Client: What surface of the target does this antibody Fv cover?

Consultant: It covers a patch of loops and neighboring strands on an Arthrobacter acyl-CoA thioesterase. All structures and outcomes here are computed, with a model's rating of the interface standing in for measurement.

Client: The target sequence is: MTSPTADLQLDSVADRLRHRYQFDESSKNLGIEFVEASEGRVVMSLAVQDTMLNGHRILHGGYLFTLGDTCFAFVCESVGHPSVSRQAEITYIAPGAANSTLIATGVERTRFGRNNIVDVTIHDETGTHLAEMRVFGVITSGK

The starting binder is: VH: QVQLVQSGAEVKKPGASVKVSCKASGYTDPFYAIHWVRQAPGQGLEWMGYISMQGFGTKYNEKFRGKATMTSDTSASTAYMELSSLRSDDTAVYYCARSFSDNEAFPYWGQGTTVTVSS VL: DIVMTQSPSTLSASVGDRVTITCKASQDINGFLAWYQQKPGKAPKLLISDADSLESGVPSRFSGSGSGTEFTLTISSLQPDDFATYFCQQVIDSLRTFGQGTKLEIK

Predicted complex (target, then binder):
């Protein structure tokens, strides 16, 4: 158990999101892992595999994008508003290293009408800042 | 200024264990790692691994897996490295070093901790 | 693992000499290479990051160059304080590796 406030929020939201994660075949296939969540904030990770490296043994930027977009989706679920991505902007700050673990932290910034904006910051486990991403989503009418 | 201060020298018998500490001070970037580097007498530098100071795990050089265990107390900004089942060839100076979020090299090093293993 | 090989292992030189130390990587590391100086009984000191970026406080007689698999550290006019052991390090992989070191000795 972590802090009392975080435990209450994370347990409820985290259990719901872990259940949702079991049906996310692309995340499971890539090895994207669920780390923690609360309403409007989700942390996910991805261990870099050799198959994800380009010819210079640097992580292909597409995996940073995919990790960030997956994190966006779970942020939307964490607030009860399943969404699809309409547009995303990513800034690649530093290359991902072989044998590292990527950590994505997503936070909902705003909602307006049936739209939302989620920011995702990606570091590796040593603190290297790899990418900043903003995802513009559309809330689906799934209920 | 960033400083890394390590615990003092240790003399141990074969089979014992030792725990070296490395306390960081002077700057509190929430995303950093403490690396451990070994230097046996008259030898070069060997990277042993690192620990994330924010709980995102550890990475070990395979040579030291099972020999070294890295832990941390993030509230005290202190990293620990424990060596188990000590043998005479574990005699070395053990350094901690810190990388920053925008520099993958090691601009900051501890003073080193000499571990001597002798019967 | 990425193997870093330094040459020469030992270099004898006189004050005022221009010296060059070479570091080879077993695979392309782009420019993700650091150089360190170590004096006896002391921790290593970072000299150069990113293959050619001189760290603050390091004398300008030190320079680095190279990319891909071959890198050099150059001291343009050797000073007494420069007799030390030098190490390269790749930082492209989170599993860091150092070169075996080059000892620079007075001739």
């Amino acid at each position: 158990m972590t802090s009392p406030t975080a435990d209450l929020q994370l347990d409820s939201v985290a259990d719901r999101l872990r259940h949702r994660y079991q049906f996310d075949e692309s995340s499971k296939n890539l090895g994207i892992e669920f780390v923690e969540a609360s309403e409007g904030r989700v942390v996910m990770s991805l261990a870099v595999q050799d198959t994800m490296l380009n010819g210079h043994r640097i992580l292909h930027g597409g995996y940073l994008f995919t990790l960030g977009d997956t994190c966006f989706a779970f942020v939307c679920e964490s607030v009860g508003h399943p969404s699809v991505s309409r547009q995303a902007e990513i800034t690649y700050i530093a290359p991902g290293a072989a044998n590292s673990t990527l950590i994505a932290t997503g936070v909902e910034r705003t909602r307006f009408g049936r739209n939302n904006i989620v920011d995702v910051t990606i570091h590796d486990e040593t603190g290297t800042h790899l990418a900043e991403m903003r995802v513009f989503g559309v809330i689906t009418s799934g209920k | 200024q960033v400083q890394l201060v390590q615990s003092g020298a240790e003399v141990k018998k074969p089979g014992a264990s030792v725990k070296v500490s490395c306390k960081a001070s002077g700057y509190t970037d929430p995303f950093y790692a403490i690396h451990w580097v070994r230097q046996a007498p008259g030898q070069g530098l060997e990277w042993m691994g690192y620990i994330s100071m924010q709980g995102f795990g550890t990475k070990y050089n395979e040579k030291f897996r099972g020999k070294a265990t890295m832990t941390s107390d993030t509230s005290a900004s202190t990293a620990y490295m424990e060596l188990s089942s000590l043998r005479s060839d574990d005699t070395a100076v053990y350094y901690c070093a810190r990388s920053f979020s925008d520099n993958e090299a090691f601009p900051y090093w501890g003073q080193g901790t000499t571990v001597t293993v002798s019967s | 693992d990425i193997v870093m090989t330094q040459s020469p292992s030992t270099l004898s030189a006189s004050v005022g000499d221009r010296v060059t130390i070479t570091c080879k990587a077993s695979q392309d590391i782009n420019g993700f290479l650091a150089w360190y100086q170590q004096k006896p009984g002391k921790a290593p000191k970072l000299l150069i990051s990113d293959a050619d970026s001189l760290e603050s406080g390091v004398p300008s007689r030190f320079s680095g160059s190279g990319s891909g698999t071959e890198f050099t550290l150059t001291i343009s006019s050797l000073q007494p304080d420069d007799f030390a052991t030098y190490f390269c390090q790749q930082v492209i992989d989170s599993l860091r590796t150092f070169g075996q070191g080059t000892k620079l000795e007075i001739k």

Consultant: I'll mark binder residues HC or LC for the heavy or light chain, numbered sequentially along each chain rather than by an antibody scheme.

Client: The first round is LC D93→Y. This CDR-L3 aspartate rests against target A98 and hydrogen-bonds to N99. What happens?

Consultant: The variant comes out far behind in the prediction, with no reliable binding pose. Tyrosine probably cannot reproduce the short polar contact and may crowd the loop.

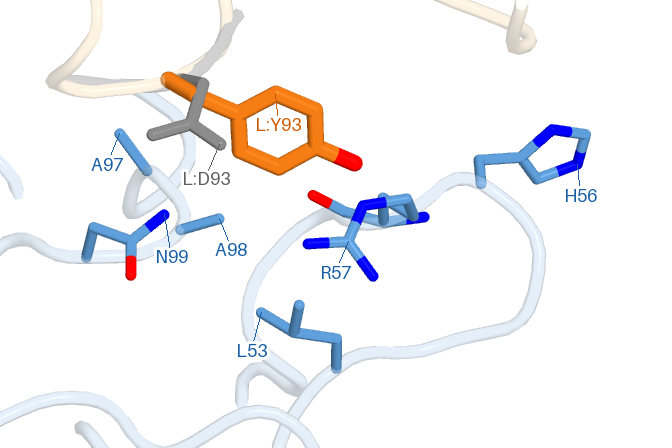
LC D93→Y is overlaid on the earlier pose near target A98 and N99, with the old side chain gray, the new one orange and target residues blue. Throughout, dashed lines are the polar contacts of just the one model drawn; some don't hold up in repeat predictions, and the text doesn't count them.

Client: What about HC A33→N/S52→N? The CDR-H1 alanine touches target T126, and the CDR-H2 serine touches target E125.

Consultant: That pair is far inferior by the score, and the binder cannot be placed with confidence. One of the larger side chains may not fit against this loop, but this round alone cannot say which.

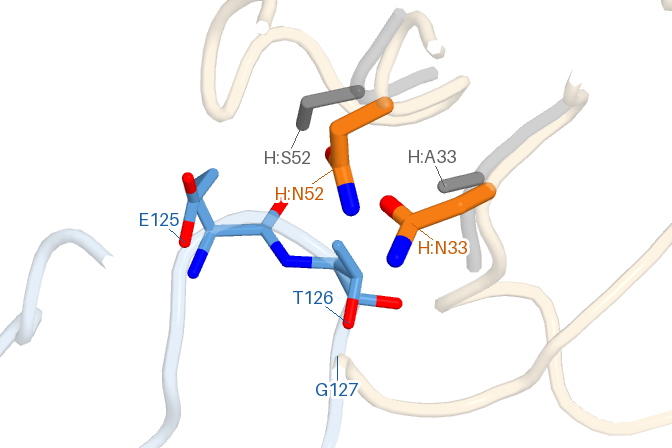
HC A33→N/S52→N is overlaid on the earlier pose beside target E125, T126 and G127.

Client: And HC A33→H alone, at that same contact with target T126?

Consultant: It is a much poorer predicted binder, again without a dependable pose. I infer that the space against target T126 suits a methyl group and leaves little room for a ring or an amide.

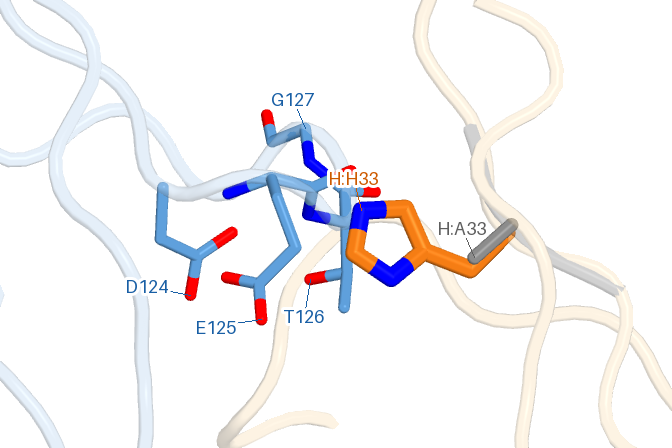
HC A33→H is overlaid on the earlier pose beside target D124 through G127.

Client: Next is LC L95→T, in CDR-L3, where leucine leans on target N99.

Consultant: The prediction puts it far behind, so the start remains the working design. There is no trustworthy pose to inspect, but the shorter, more polar threonine may fail to cover the surface that leucine reaches.

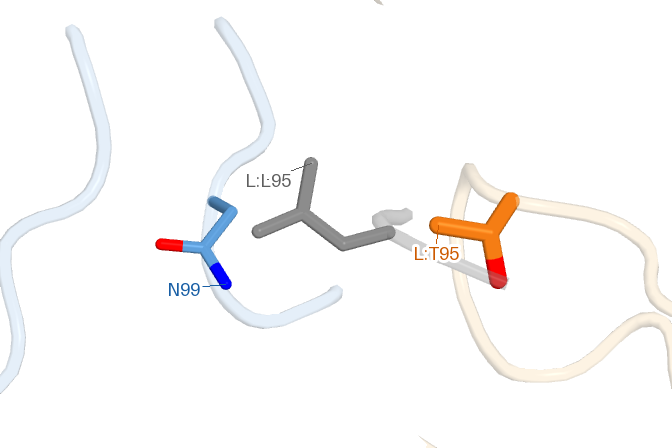
LC L95→T is shown with target N99.

Client: How does HC S52→N fare alone, replacing the serine against target E125?

Consultant: It comes out ahead in the prediction and becomes the working design. Asparagine hydrogen-bonds to the backbone of target E125, plausibly because its amide reaches farther than a serine hydroxyl. HC F31 also gains contact with target E125, and HC F56 with target V43. This points to HC A33→N as the likely problem in the earlier pair.

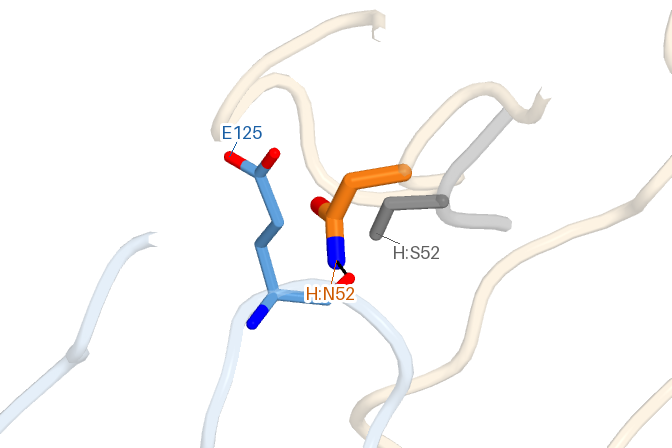
HC S52→N is shown with target E125.

Client: Now take HC S99→T/LC D93→L. The CDR-H3 serine hydrogen-bonds to the backbone of target T126, while the aspartate meets target A98 and N99.

Consultant: By the score, this is greatly inferior to the working design, and no convincing pose emerges. Leucine's side chain cannot hydrogen-bond to target N99, and threonine's extra methyl may disturb the backbone contact. Either swap could be responsible.

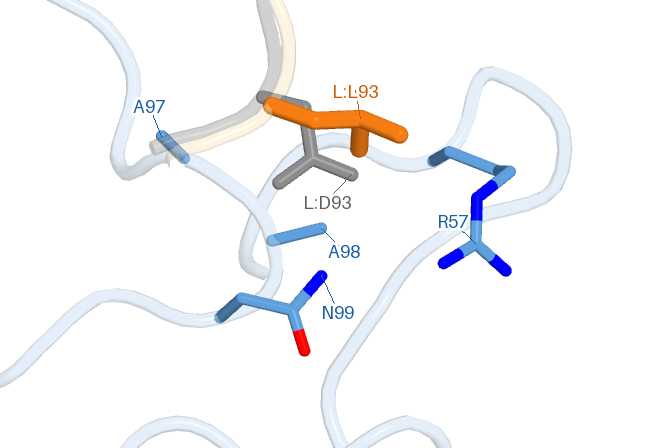
LC D93→L is overlaid on the earlier pose near target R57, A98 and N99.

Client: What of HC S101→T? This CDR-H3 serine forms a backbone-to-backbone hydrogen bond with target H129.

Consultant: Threonine gives a poorer predicted binder. The hydrogen bond survives, so the contacts don't explain the decline. Perhaps a branched side chain suits the loop's shape less well.

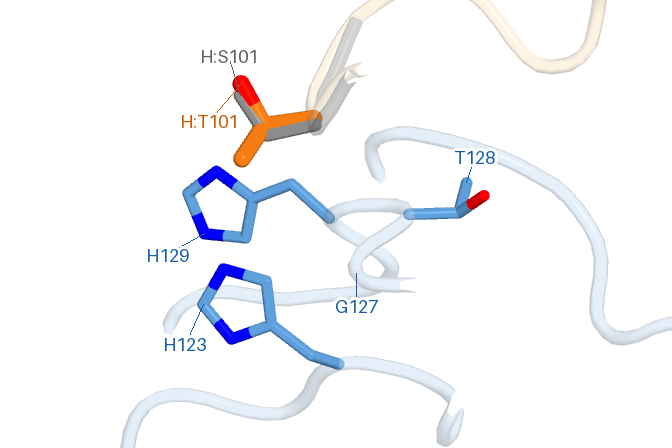
HC S101→T is shown near target H123, T128 and H129.

Client: Consider HC K59→S/S101→G. The CDR-H2 lysine makes a salt bridge with target E125 and a hydrogen bond to target T101; the serine has its backbone bond to target H129.

Consultant: Together they fall far behind in the prediction. Glycine keeps the backbone bond, but HC S59 has no stable partner. Contacts shift elsewhere too: HC D102 meets target I93 and LC F32 meets target I58, while HC F31 loses target E125. The missing salt bridge is a plausible cost, as is a floppier loop, and the two cannot be separated here.

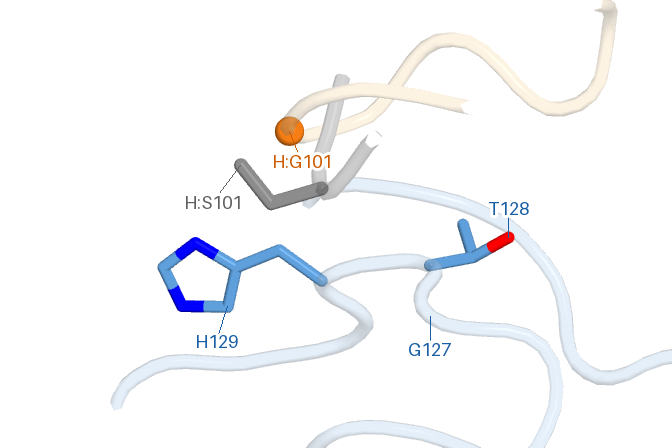
HC S101→G is shown beside target G127, T128 and H129.

Client: And HC G57→S/S101→T? The CDR-H2 glycine only grazes target E125, and the serine is again the partner of target H129.

Consultant: This is a far poorer predicted binder. HC S57 hydrogen-bonds to target E125, and the threonine keeps the backbone bond. Target E125 also gains packing from HC N52 and loses it from HC F31. The drop exceeds that of threonine alone, suggesting that replacing glycine has a cost despite the added bond, perhaps through backbone strain.

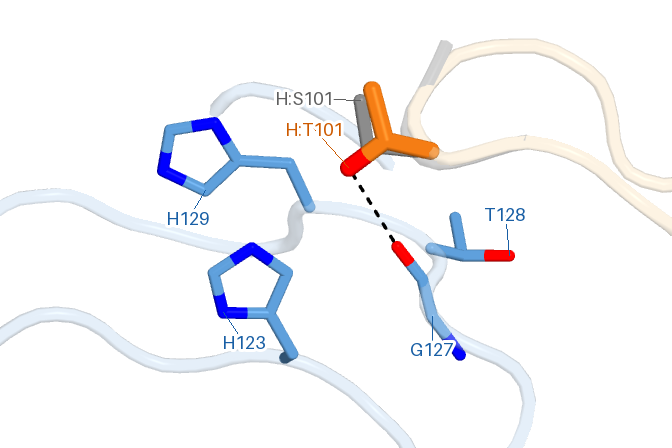
HC S101→T, one swap of this pair, is shown near target H123, T128 and H129.

Client: How about HC S99→R/LC I92→F? The serine bonds to the backbone of target T126, and the CDR-L3 isoleucine lightly brushes target H56, A97 and A98.

Consultant: It is inferior by the score, by a wide margin, and its placement on the target is uncertain. Both swaps add bulk, so crowding is a reasonable guess, though neither can be singled out.

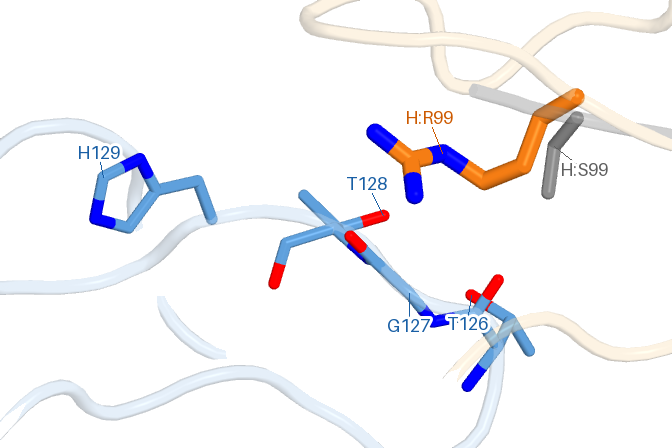
HC S99→R is overlaid on the earlier pose beside target T126 through H129.

Client: The next round is HC E104→R/LC N30→L. The CDR-H3 glutamate lies against target T128, and the CDR-L1 asparagine just reaches target I58.

Consultant: This pair is superior by the score, and both swaps join the working design. Arginine hydrogen-bonds to the backbone of target P95, while leucine settles against target H56 and I58. In the starting design the glutamate sits near target D124, so reversing its charge may ease repulsion. Leucine's nonpolar packing could matter as well, so the credit stays with the pair.

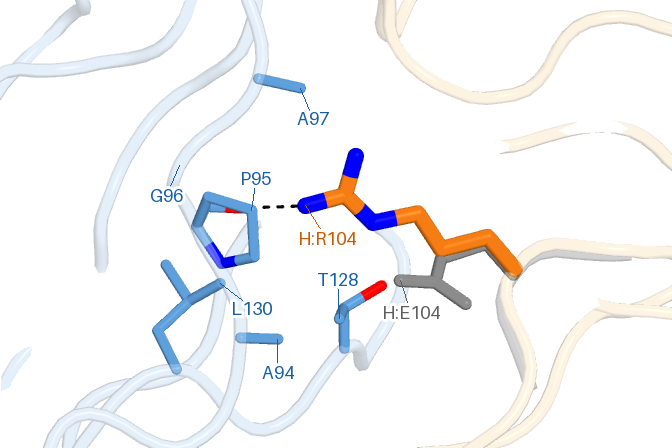
HC E104→R is shown near target P95, G96 and T128.

Client: What if HC R104→Y then replaces the arginine bonded to the backbone of target P95?

Consultant: Tyrosine comes out far behind in the prediction. It keeps that bond and adds packing against target T128, so the contacts alone don't account for the loss. A preference for positive charge near target D124 would fit the glutamate, arginine and tyrosine results, but that is an inference.

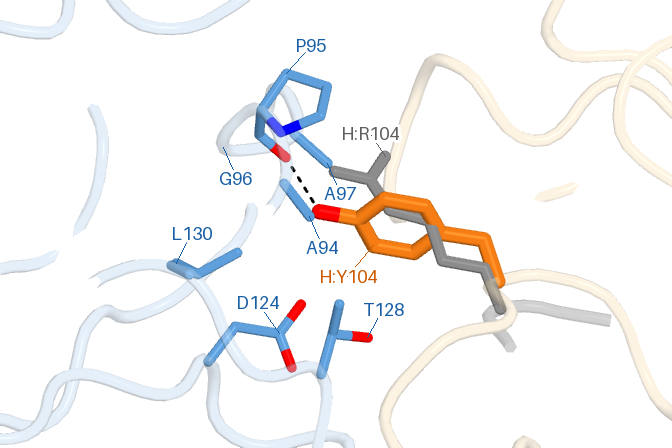
HC R104→Y is shown near target P95, D124 and T128.

Client: And HC F31→I? In the working design, this CDR-H1 phenylalanine rests on target I103.

Consultant: Isoleucine makes a better predicted binder and is carried forward. It keeps target I103 and also touches H123, E125 and G127. HC N52 gains packing against target E125, although HC F56 loses target V43. The compact, branched side chain seems to nestle between strand and loop more snugly than a flat ring.

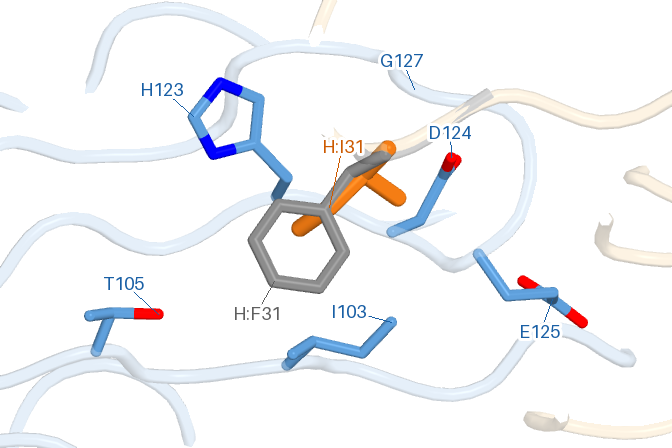
HC F31→I is shown among target I103, H123, E125 and G127.

Client: What does HC Y50→V do? This CDR-H2 tyrosine hydrogen-bonds to target E125 and lies against both E125 and T126.

Consultant: The result is inferior by the score. Valine retains only the contact with target T126, and target E125 also loses its salt bridge to HC K59 and its contact with HC I31. New packing elsewhere, including HC H35 on target T126, apparently doesn't compensate. Tyrosine probably helps hold the glutamate in place for its other partners.

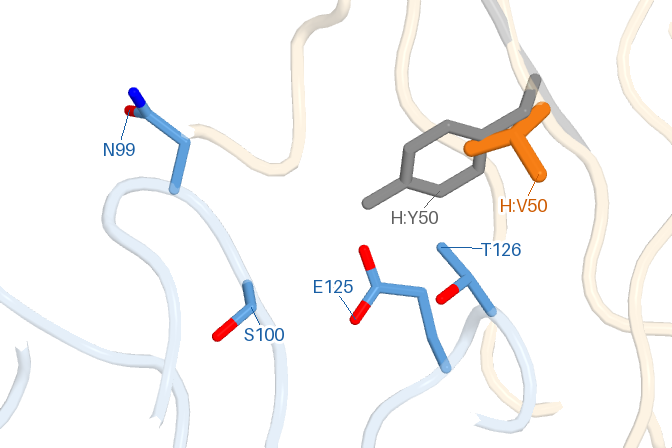
HC Y50→V is shown near target S100, E125 and T126.

Client: How about LC S94→H? This CDR-L3 serine pairs backbone to backbone with target A98 and touches N99 and S100.

Consultant: Histidine comes out behind in the prediction. It still bonds to the backbone of target A98 and touches N99, but no longer S100. LC D93 loses its contacts with target A98 and N99, and the HC K59 salt bridge disappears. The larger ring likely displaces its neighbors.

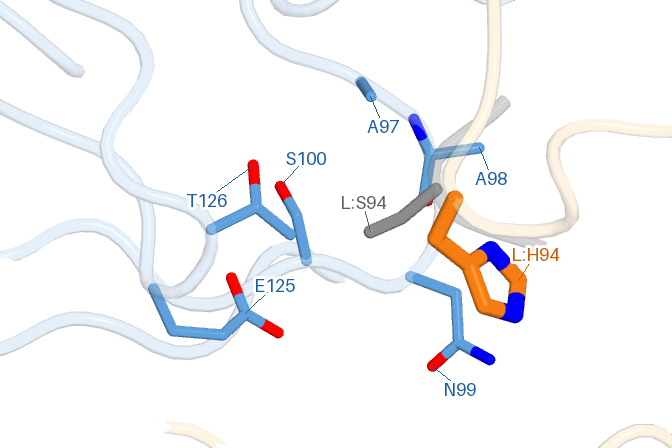
LC S94→H is shown near target A98, N99, S100 and E125.

Client: Which design is best overall?

Consultant: The one carrying HC F31→I/S52→N/E104→R and LC N30→L. It is a far better predicted binder than the start, with a confidently modelled interface.

Its sequence is: VH: QVQLVQSGAEVKKPGASVKVSCKASGYTDPIYAIHWVRQAPGQGLEWMGYINMQGFGTKYNEKFRGKATMTSDTSASTAYMELSSLRSDDTAVYYCARSFSDNRAFPYWGQGTTVTVSS VL: DIVMTQSPSTLSASVGDRVTITCKASQDILGFLAWYQQKPGKAPKLLISDADSLESGVPSRFSGSGSGTEFTLTISSLQPDDFATYFCQQVIDSLRTFGQGTKLEIK

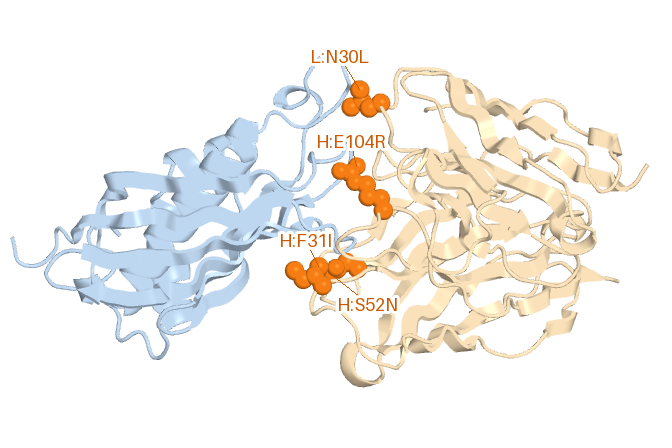
The whole final complex is shown with the target pale blue, the binder pale orange and side chains that differ from the start as orange spheres.

Client: So what does this target want from a binder?

Consultant: The predictions favor surrounding target E125 with polar partners: a tyrosine hydroxyl at HC 50, a positive charge at HC 59 and an amide at HC 52 to reach its backbone. Nearby, they favor branched, nonpolar isoleucine at HC 31 and small residues at HC A33, G57, S99 and S101, with the serines bonding to the target backbone. The evidence for HC G57, K59 and S99 comes only from paired swaps.

Along target P95 to S100, they favor arginine at HC 104, short polar residues at LC D93 and S94, and leucine at LC 95. LC L30 covers target H56, though its own contribution is unresolved.

They argue against adding bulk where small residues meet the target's loops, shortening the side chains that reach target E125 or N99, and putting tyrosine at HC 104. Keeping or adding a hydrogen bond is not enough by itself to improve predicted binding.